# Shaping a minibinder for probable prefoldin subunit 6

Target, probable prefoldin subunit 6 from Pterygota (possibly one domain of it): MTNMTEEIQKNLKTELDKYKQVQKDFHKALSQRQQLDGQLNENIAVKKELDLLKSEDDVFKLIGPVLIKQDVEEAKQNVAKRMEYISSELKRVEELITTLDKKQDTHRETLEKYQQMFQQAQIKASFSQPKA

Starting binder, 92 residues: MLLIDYLRIVYSRLKATKDPEERTRIARELILVILLKSPDGAPETEKDIRTYYRLHALFPKMLRSAAQSPDGKTVSEAFIEELLSVIERALS

The two are predicted to dock like this:
């Protein structure tokens, strides 16, 4: 009885720790997705602004406190490469979120099982200890 | 050219015209410079960092202001006044 209760309690703690780690990773992945979504939307807007420019127009980029003249077509290419990278990262993060969501379900089921086993073991232990 | 010298030019241009289309063009030019900031940083002062942050924060406001206008393209006078205020803080 007591050893069985202690073993269940140990398994419950171990599984709870795994569940907490998966939750932490899931929230981190959600935060990453939000950041990447914002970056993509900003770059889409930047691309629209650059598309309004003629090739002879002046474009400047900011490096620290300094403006450097940049070729319009080079700026468009750099933004397009950045958008492609962000889109690829979004696909990877979406797959990670889906995986971590499924892992949470698995850990939740295992936790519920151990909690039920612990409650049952605790009830049995209370019947073995007569009240005054 | 330093960002602070560019801001003096932008400030002067914004003060020289009341044409909403021209003011919108000037604002878009400045915001584009901010949006094209390189991640490869040269040393920046604290004032430069705060100025960049304040100007960058205006981008979504610029888009909203333009979207709410009758032609969907022209920023509001309220947005221009906010932009001028940010520039004035940077120049002070």
């Amino acid at each position: 009885m007591t050893n069985m209760t202690e073993e269940i309690q140990k398994n419950l703690k171990t599984e709870l720790d795994k569940y907490k780690q998966v939750q932490k990773d899931f929230h981190k992945a959600l935060s990453q997705r939000q950041q990447l979504d914002g970056q993509l939307n900003e770059n889409i807007a930047v691309k629209k602004e650059l598309d309004l420019l003629k090739s002879e127009d002046d474009v400047f980029k900011l490096i620290g406190p300094v403006l450097i003249k940049q070729d319009v077509e080079e700026a468009k290419q750099n933004v397009a490469k950045r958008m492609e990278y962000i889109s690829s990262e979004l696909k990877r993060v979406e797959e990670l979120i889906t995986t971590l969501d499924k892992k949470q379900d698995t850990h939740r089921e295992t936790l519920e099982k151990y909690q039920q086993m612990f409650q049952q073991a605790q009830i049995k232990a209370s019947f073995s200890q007569p009240k005054a | 050219m330093l960002l602070i010298d560019y801001l003096r030019i932008v400030y002067s241009r914004l003060k020289a015209t009341k044409d909403p289309e021209e003011r919108t063009r000037i604002a878009r030019e400045l915001i584009l410079v901010i949006l094209l900031k390189s991640p490869d940083g040269a040393p920046e002062t604290e004032k430069d960092i705060r100025t960049y942050y304040r100007l960058h924060a205006l981008f979504p406001k610029m888009l909203r202001s333009a979207a709410q206008s009758p032609d969907g393209k022209t920023v509001s006078e309220a947005f221009i006044e906010e932009l001028l205020s940010v520039i004035e803080r940077a120049l002070s």

The target's site has a helical face, where A45, V46 and L50 lie among charged E42, E49 and R82, and a strand region running from F60 to L67 through a turn at G64 and P65. The binder meets it with three helices and their neighbouring loops.

Structures and effects on binding are all computed, not measured, and reflect how a structure prediction rates the interface. Each round mutates the incumbent, the best design so far, and only a predicted improvement is carried forward.

## The strand region and the adjoining helix

Problem 1: Could you tell me whether L3K improves this binder's affinity?

Solution: No, predicted affinity drops sharply. In the binder's first helix, L3 rests against target L62 and L67 and makes a backbone hydrogen bond with target P65. With lysine, the binder cannot be placed reliably, probably because a charge is poorly tolerated between these leucines.

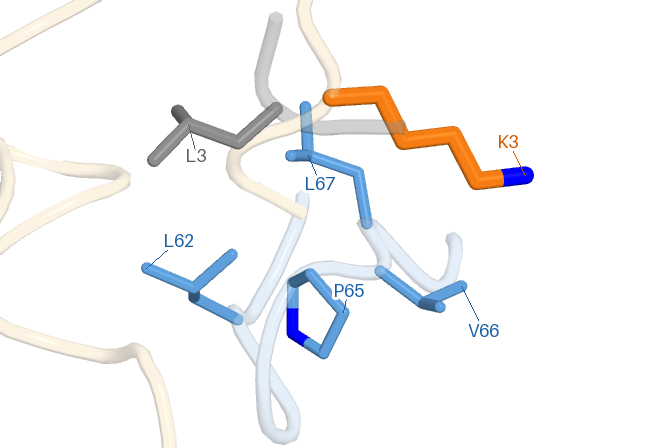
L3K laid onto the incumbent's pose, with the old side chain gray, the new one orange, and target L62, P65, V66 and L67 blue. In every panel, a dashed line is a polar contact in that particular model; the description keeps to bonds found in a majority of the models.

Problem 2: Is L35F+D40P likely to hurt the interaction?

Solution: Yes, it is predicted to hurt. L35 in binder helix 2 touches target E42 and V46, while loop residue D40 only grazes target I63. The variant has no dependable bound arrangement. A rigid ring may crowd the helical face, or proline may restrict the loop, but their effects cannot be separated.

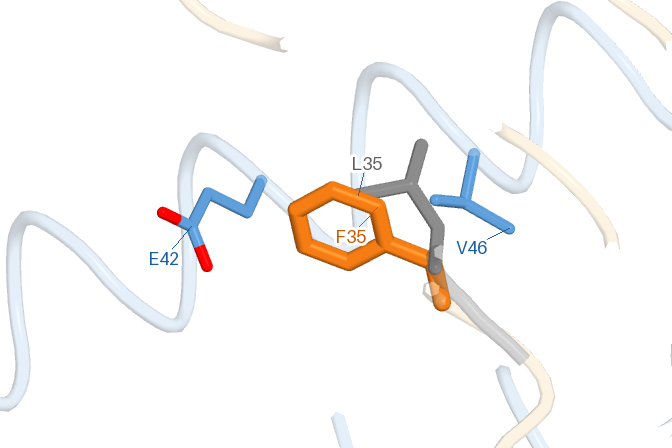
L35F beside target E42 and V46.

Problem 3: True or false: E44I would cost the binder some binding.

Solution: False; predicted binding is retained. Binder loop residue E44 lies against target G64, and isoleucine also reaches P65. The added nonpolar contact with the turn brings no clear benefit, so E44 stays.

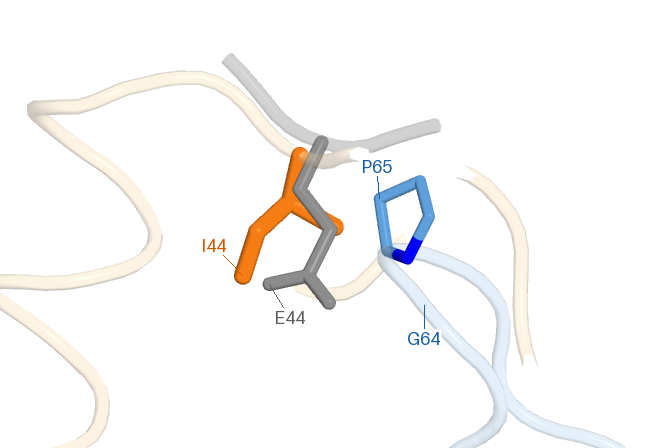
E44I beside target G64 and P65.

Problem 4: Say whether S38E hurts or helps binding.

Solution: It helps, by prediction, and joins the incumbent. Binder loop residue S38 touches target I63 and hydrogen bonds to target L62, backbone to backbone. Glutamate preserves both while lying along target K61 and forming a salt bridge with it, the likely source of the gain.

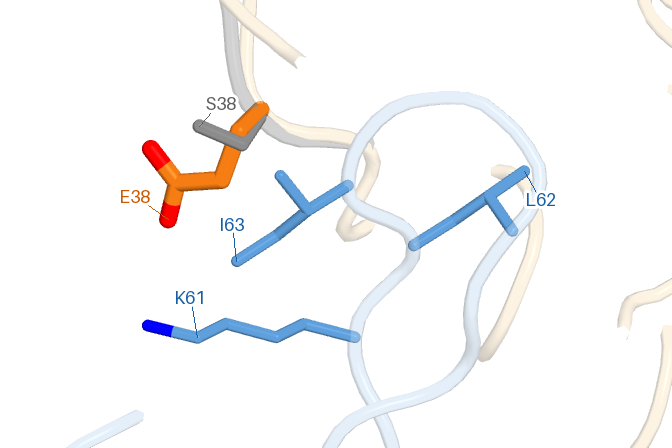
S38E with target K61, L62 and I63.

Problem 5: Would ordering E38F give me a better binder?

Solution: No, a worse one is predicted. Phenylalanine still touches target K61 and I63 and keeps the backbone bond to L62, but the salt bridge disappears. This suggests that charge pairing matters more here than simply covering the lysine.

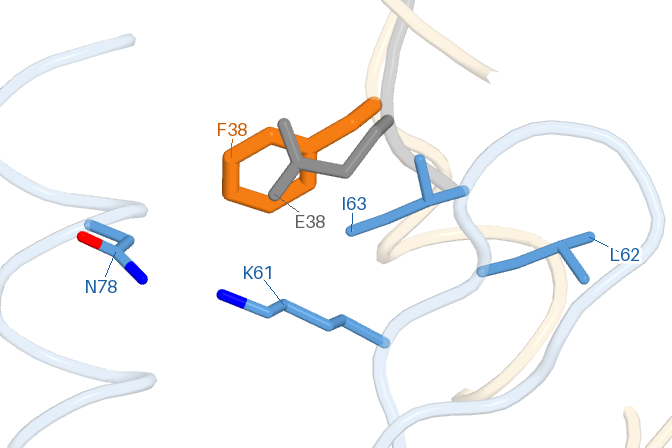
E38F with target K61, L62, I63 and N78.

## The helical face and nearby hydrophobic residues

Problem 6: Real talk, is H56K bad news for binding?

Solution: No, the prediction is neutral news. In binder helix 3, H56 hydrogen bonds to target E42, and lysine turns this into a salt bridge. Either polar partner seems to satisfy the glutamate.

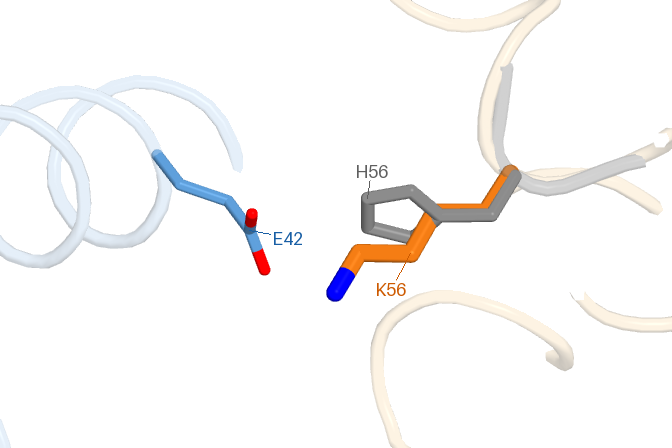
H56K opposite target E42.

Problem 7: Would you kindly tell me whether Y6I+R28K improves affinity?

Solution: No, computed affinity falls steeply. Y6 in binder helix 1 covers target L67, and R28 in helix 2 forms a salt bridge with target E49. The variant has no trustworthy placement. The shorter side chains may fail to reach their partners, although neither mutation can be blamed individually.

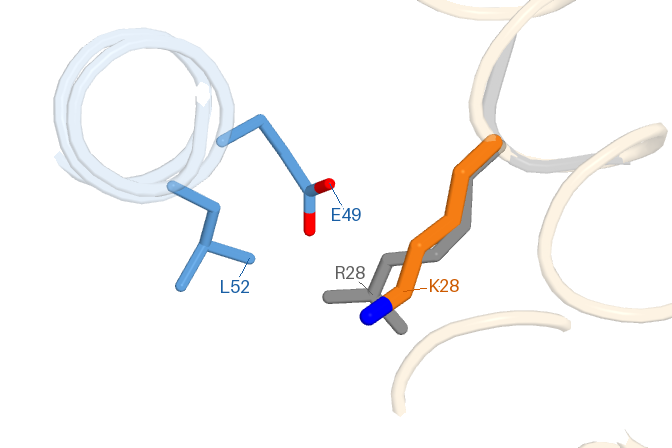
R28K laid onto the incumbent's pose, near target E49 and L52.

Problem 8: Could you let me know whether V33I is likely to hurt the interaction?

Solution: No, the modelled interaction stays about the same. Valine and isoleucine in binder helix 2 both sit against target F60 and L67, so the extra carbon finds no new partner.

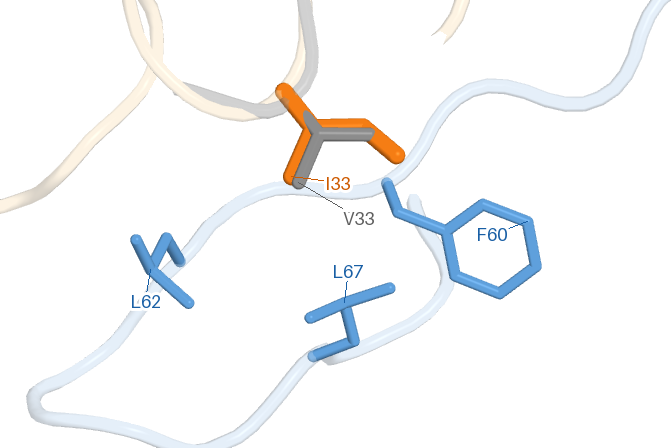
V33I with target F60, L62 and L67.

Problem 9: True or false: L35M would cost some binding.

Solution: False; it gains predicted binding and is carried forward. Methionine keeps leucine's contacts with target E42 and V46 and adds a backbone hydrogen bond to target R82. Binder F59 also comes into contact with target V46 and E49. The flexible, unbranched side chain may let helices 2 and 3 settle more closely against the target.

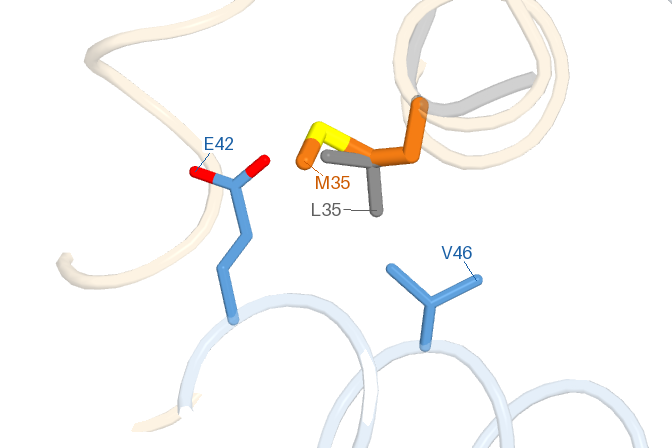
L35M against target E42 and V46.

Problem 10: Does F59Y hurt or help binding?

Solution: It hurts badly in the prediction. F59 in binder helix 3 spans target E42, A45, V46 and E49, whereas tyrosine retains only E42 and A45. Its hydroxyl probably fits poorly on this small nonpolar patch and displaces the ring.

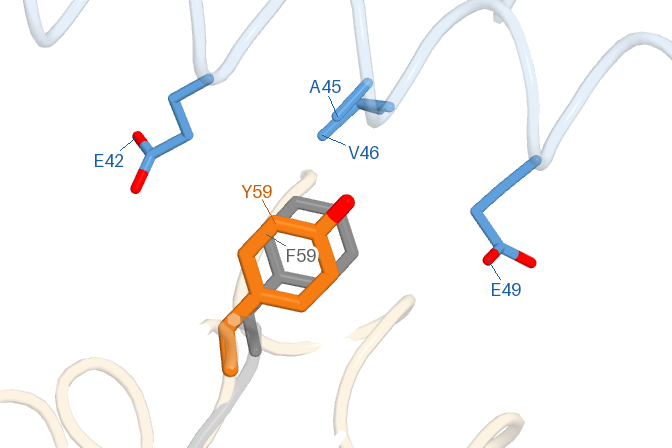
F59Y with target E42, A45, V46 and E49.

Problem 11: Would F59M give me a better binder than I have now?

Solution: No, it is expected to be worse. Methionine holds on to target E42 but gives up A45, V46 and E49, and binder M35 loses touch with target E42. A slender chain apparently cannot replace the ring's broad surface.

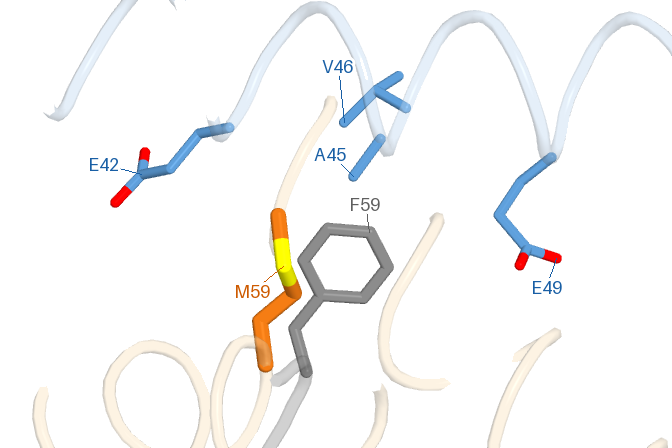
F59M with target E42, A45, V46 and E49.

## Around the target's turn and F60

Problem 12: Frankly, is V33A+D40G bad news for binding?

Solution: No, good news: predicted binding rises, and both mutations enter the incumbent. Alanine keeps valine's contact with target F60, lets go of L67 and gains a backbone hydrogen bond with L62. Binder D40 has no stable partner, while G40 bonds to the backbone of target G64.

Nearby, binder L32 trades target L50 for E49, and binder E29 meets target F60 while approaching the similarly charged D58. Smaller residues may allow closer backbone pairing, but neither mutation is tested alone.

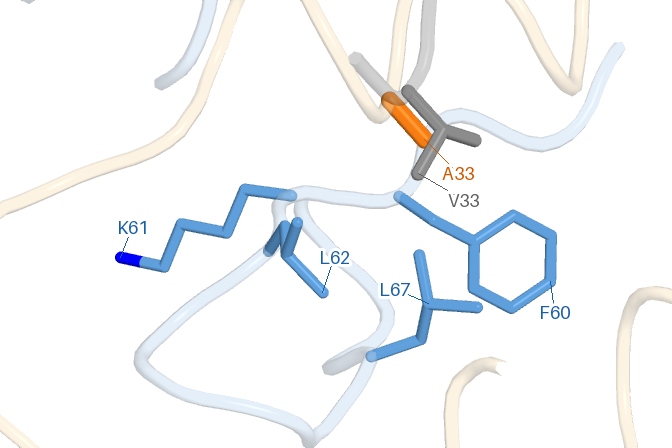
V33A with target F60, K61, L62 and L67.

Problem 13: May I ask whether A42P+S76N improves affinity?

Solution: No, predicted affinity is steady. Both positions lie in binder loops. A42 touches target P65, and proline extends that contact to V66 without evident benefit. Neither serine nor asparagine at binder position 76 engages the target consistently.

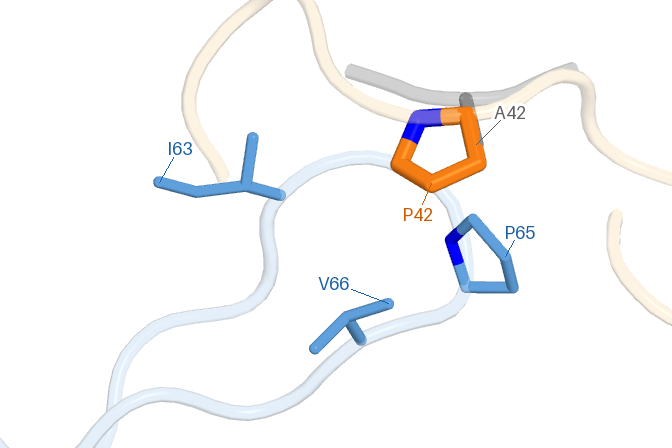
A42P near target I63, P65 and V66.

Problem 14: Should I expect E29K to hurt the interaction?

Solution: No, it is predicted to stay much the same. Lysine in binder helix 2 removes the like-charge encounter with target D58 and rests against that residue, but abandons target F60. Binder M1, L32 and Y52 pick up target F60, L50 and L62, respectively. These contacts do not explain why there is no net gain.

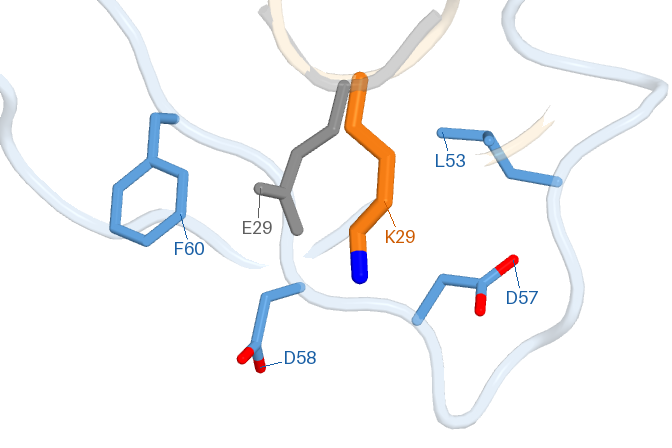
E29K among target L53, D57, D58 and F60.

Problem 15: True or false: D48E would sacrifice some binding.

Solution: False; modelled binding holds. Either acid in binder helix 3 merely brushes target P65. Binder Y52 gains contact with target L62 and binder K37 loses its backbone bond to target R82, changes that may offset each other.

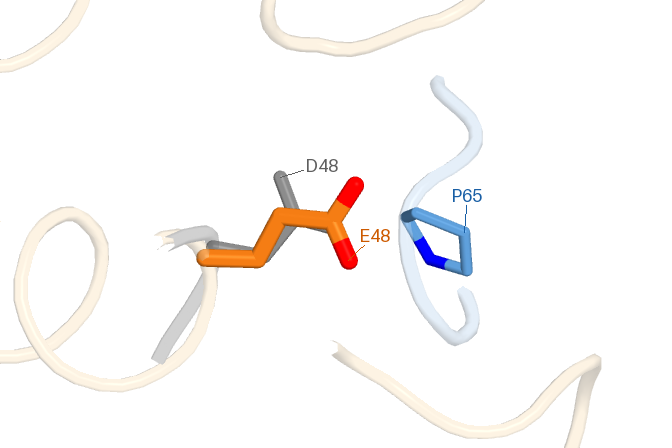
D48E near target P65.

## The binder's third helix and the loop before it

Problem 16: Say whether F59E helps or hurts binding.

Solution: It hurts predicted binding. Phenylalanine covers target A45, V46 and E49, while glutamate scarcely reaches A45. Binder L32 slips from target E49 and L53 to L50, and binder E29 moves away from target D58. An acid probably suits neither the nonpolar patch nor the glutamates flanking it.

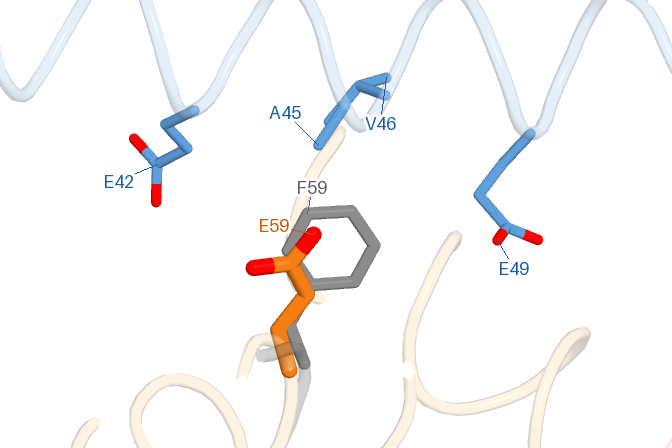
F59E with target E42, A45, V46 and E49.

Problem 17: If I order H56Y, do I get a better binder?

Solution: No, an equivalent one is predicted. Like histidine, tyrosine hydrogen bonds to target E42, and it also leans against that residue. Together with H56K, this suggests that a polar link matters more than the shape supplying it.

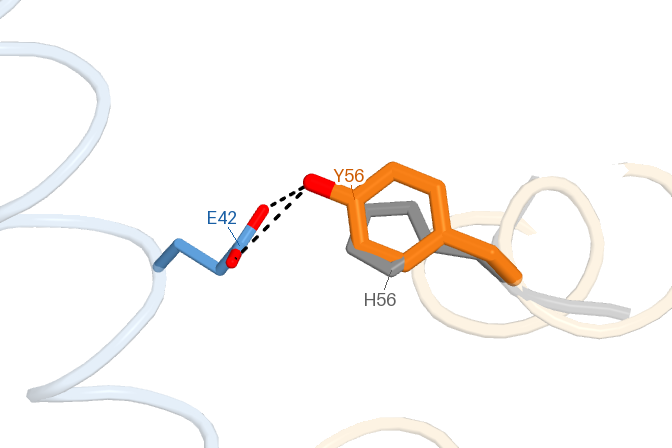
H56Y opposite target E42.

Problem 18: Honestly, is A42V bad news for binding?

Solution: No, the computed effect is neutral. Valine touches target P65 just as alanine does. The backbone bond with target G64 passes from binder G40 to E38, so the loop remains tied to the turn.

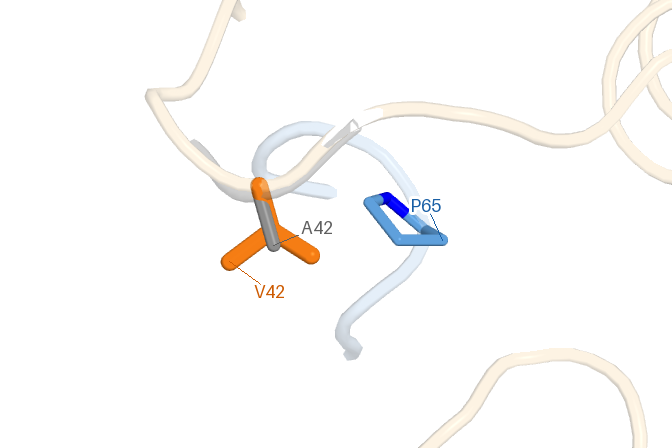
A42V beside target P65.

Problem 19: Could you tell me whether Y52V improves affinity?

Solution: No, expected affinity is about level. Both side chains in binder helix 3 only skim target L62, which probably explains why the ring is dispensable.

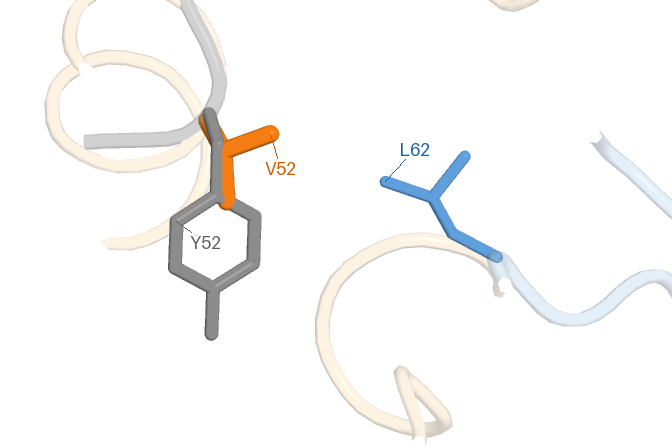
Y52V near target L62.

## The whole interface

The best design carries V33A+L35M+S38E+D40G. It is predicted to bind far better than the starting design, with a confidently modelled interface.

Its sequence: MLLIDYLRIVYSRLKATKDPEERTRIARELILAIMLKEPGGAPETEKDIRTYYRLHALFPKMLRSAAQSPDGKTVSEAFIEELLSVIERALS

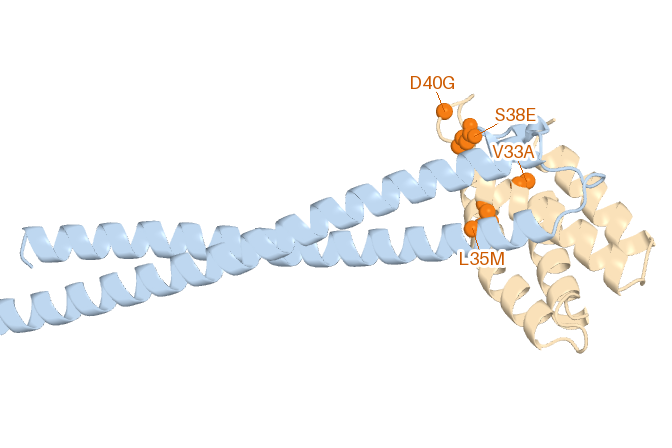
The final complex, with the target pale blue, the binder pale orange and the side chains changed from the start as orange spheres.

Along the target's strands, the predictions favor nonpolar cover and backbone pairing. Binder L3 lies on target L62 and binder Y6 on target L67, while binder M1, L3, A33, E38 and G40 supply backbone hydrogen bonds. An acid at binder position 38 complements target K61, and small residues at binder positions 33 and 40 are favored as a pair.

On the helical face, they favor flexible methionine at binder position 35 and phenylalanine at 59, with binder R28 paired to target E49. Histidine, lysine and tyrosine at binder position 56 all serve as hydrogen-bond donors to target E42. Binder positions 29, 42, 44, 48, 52 and 76 tolerate the mutations tried, and extra contact there does not by itself improve predicted binding.

The predictions argue against lysine at binder position 3, losing the charge at 38, and replacing F59 with a hydroxyl-bearing, slender or acidic side chain. They also disfavor Y6I+R28K and L35F+D40P, each judged only as a pair.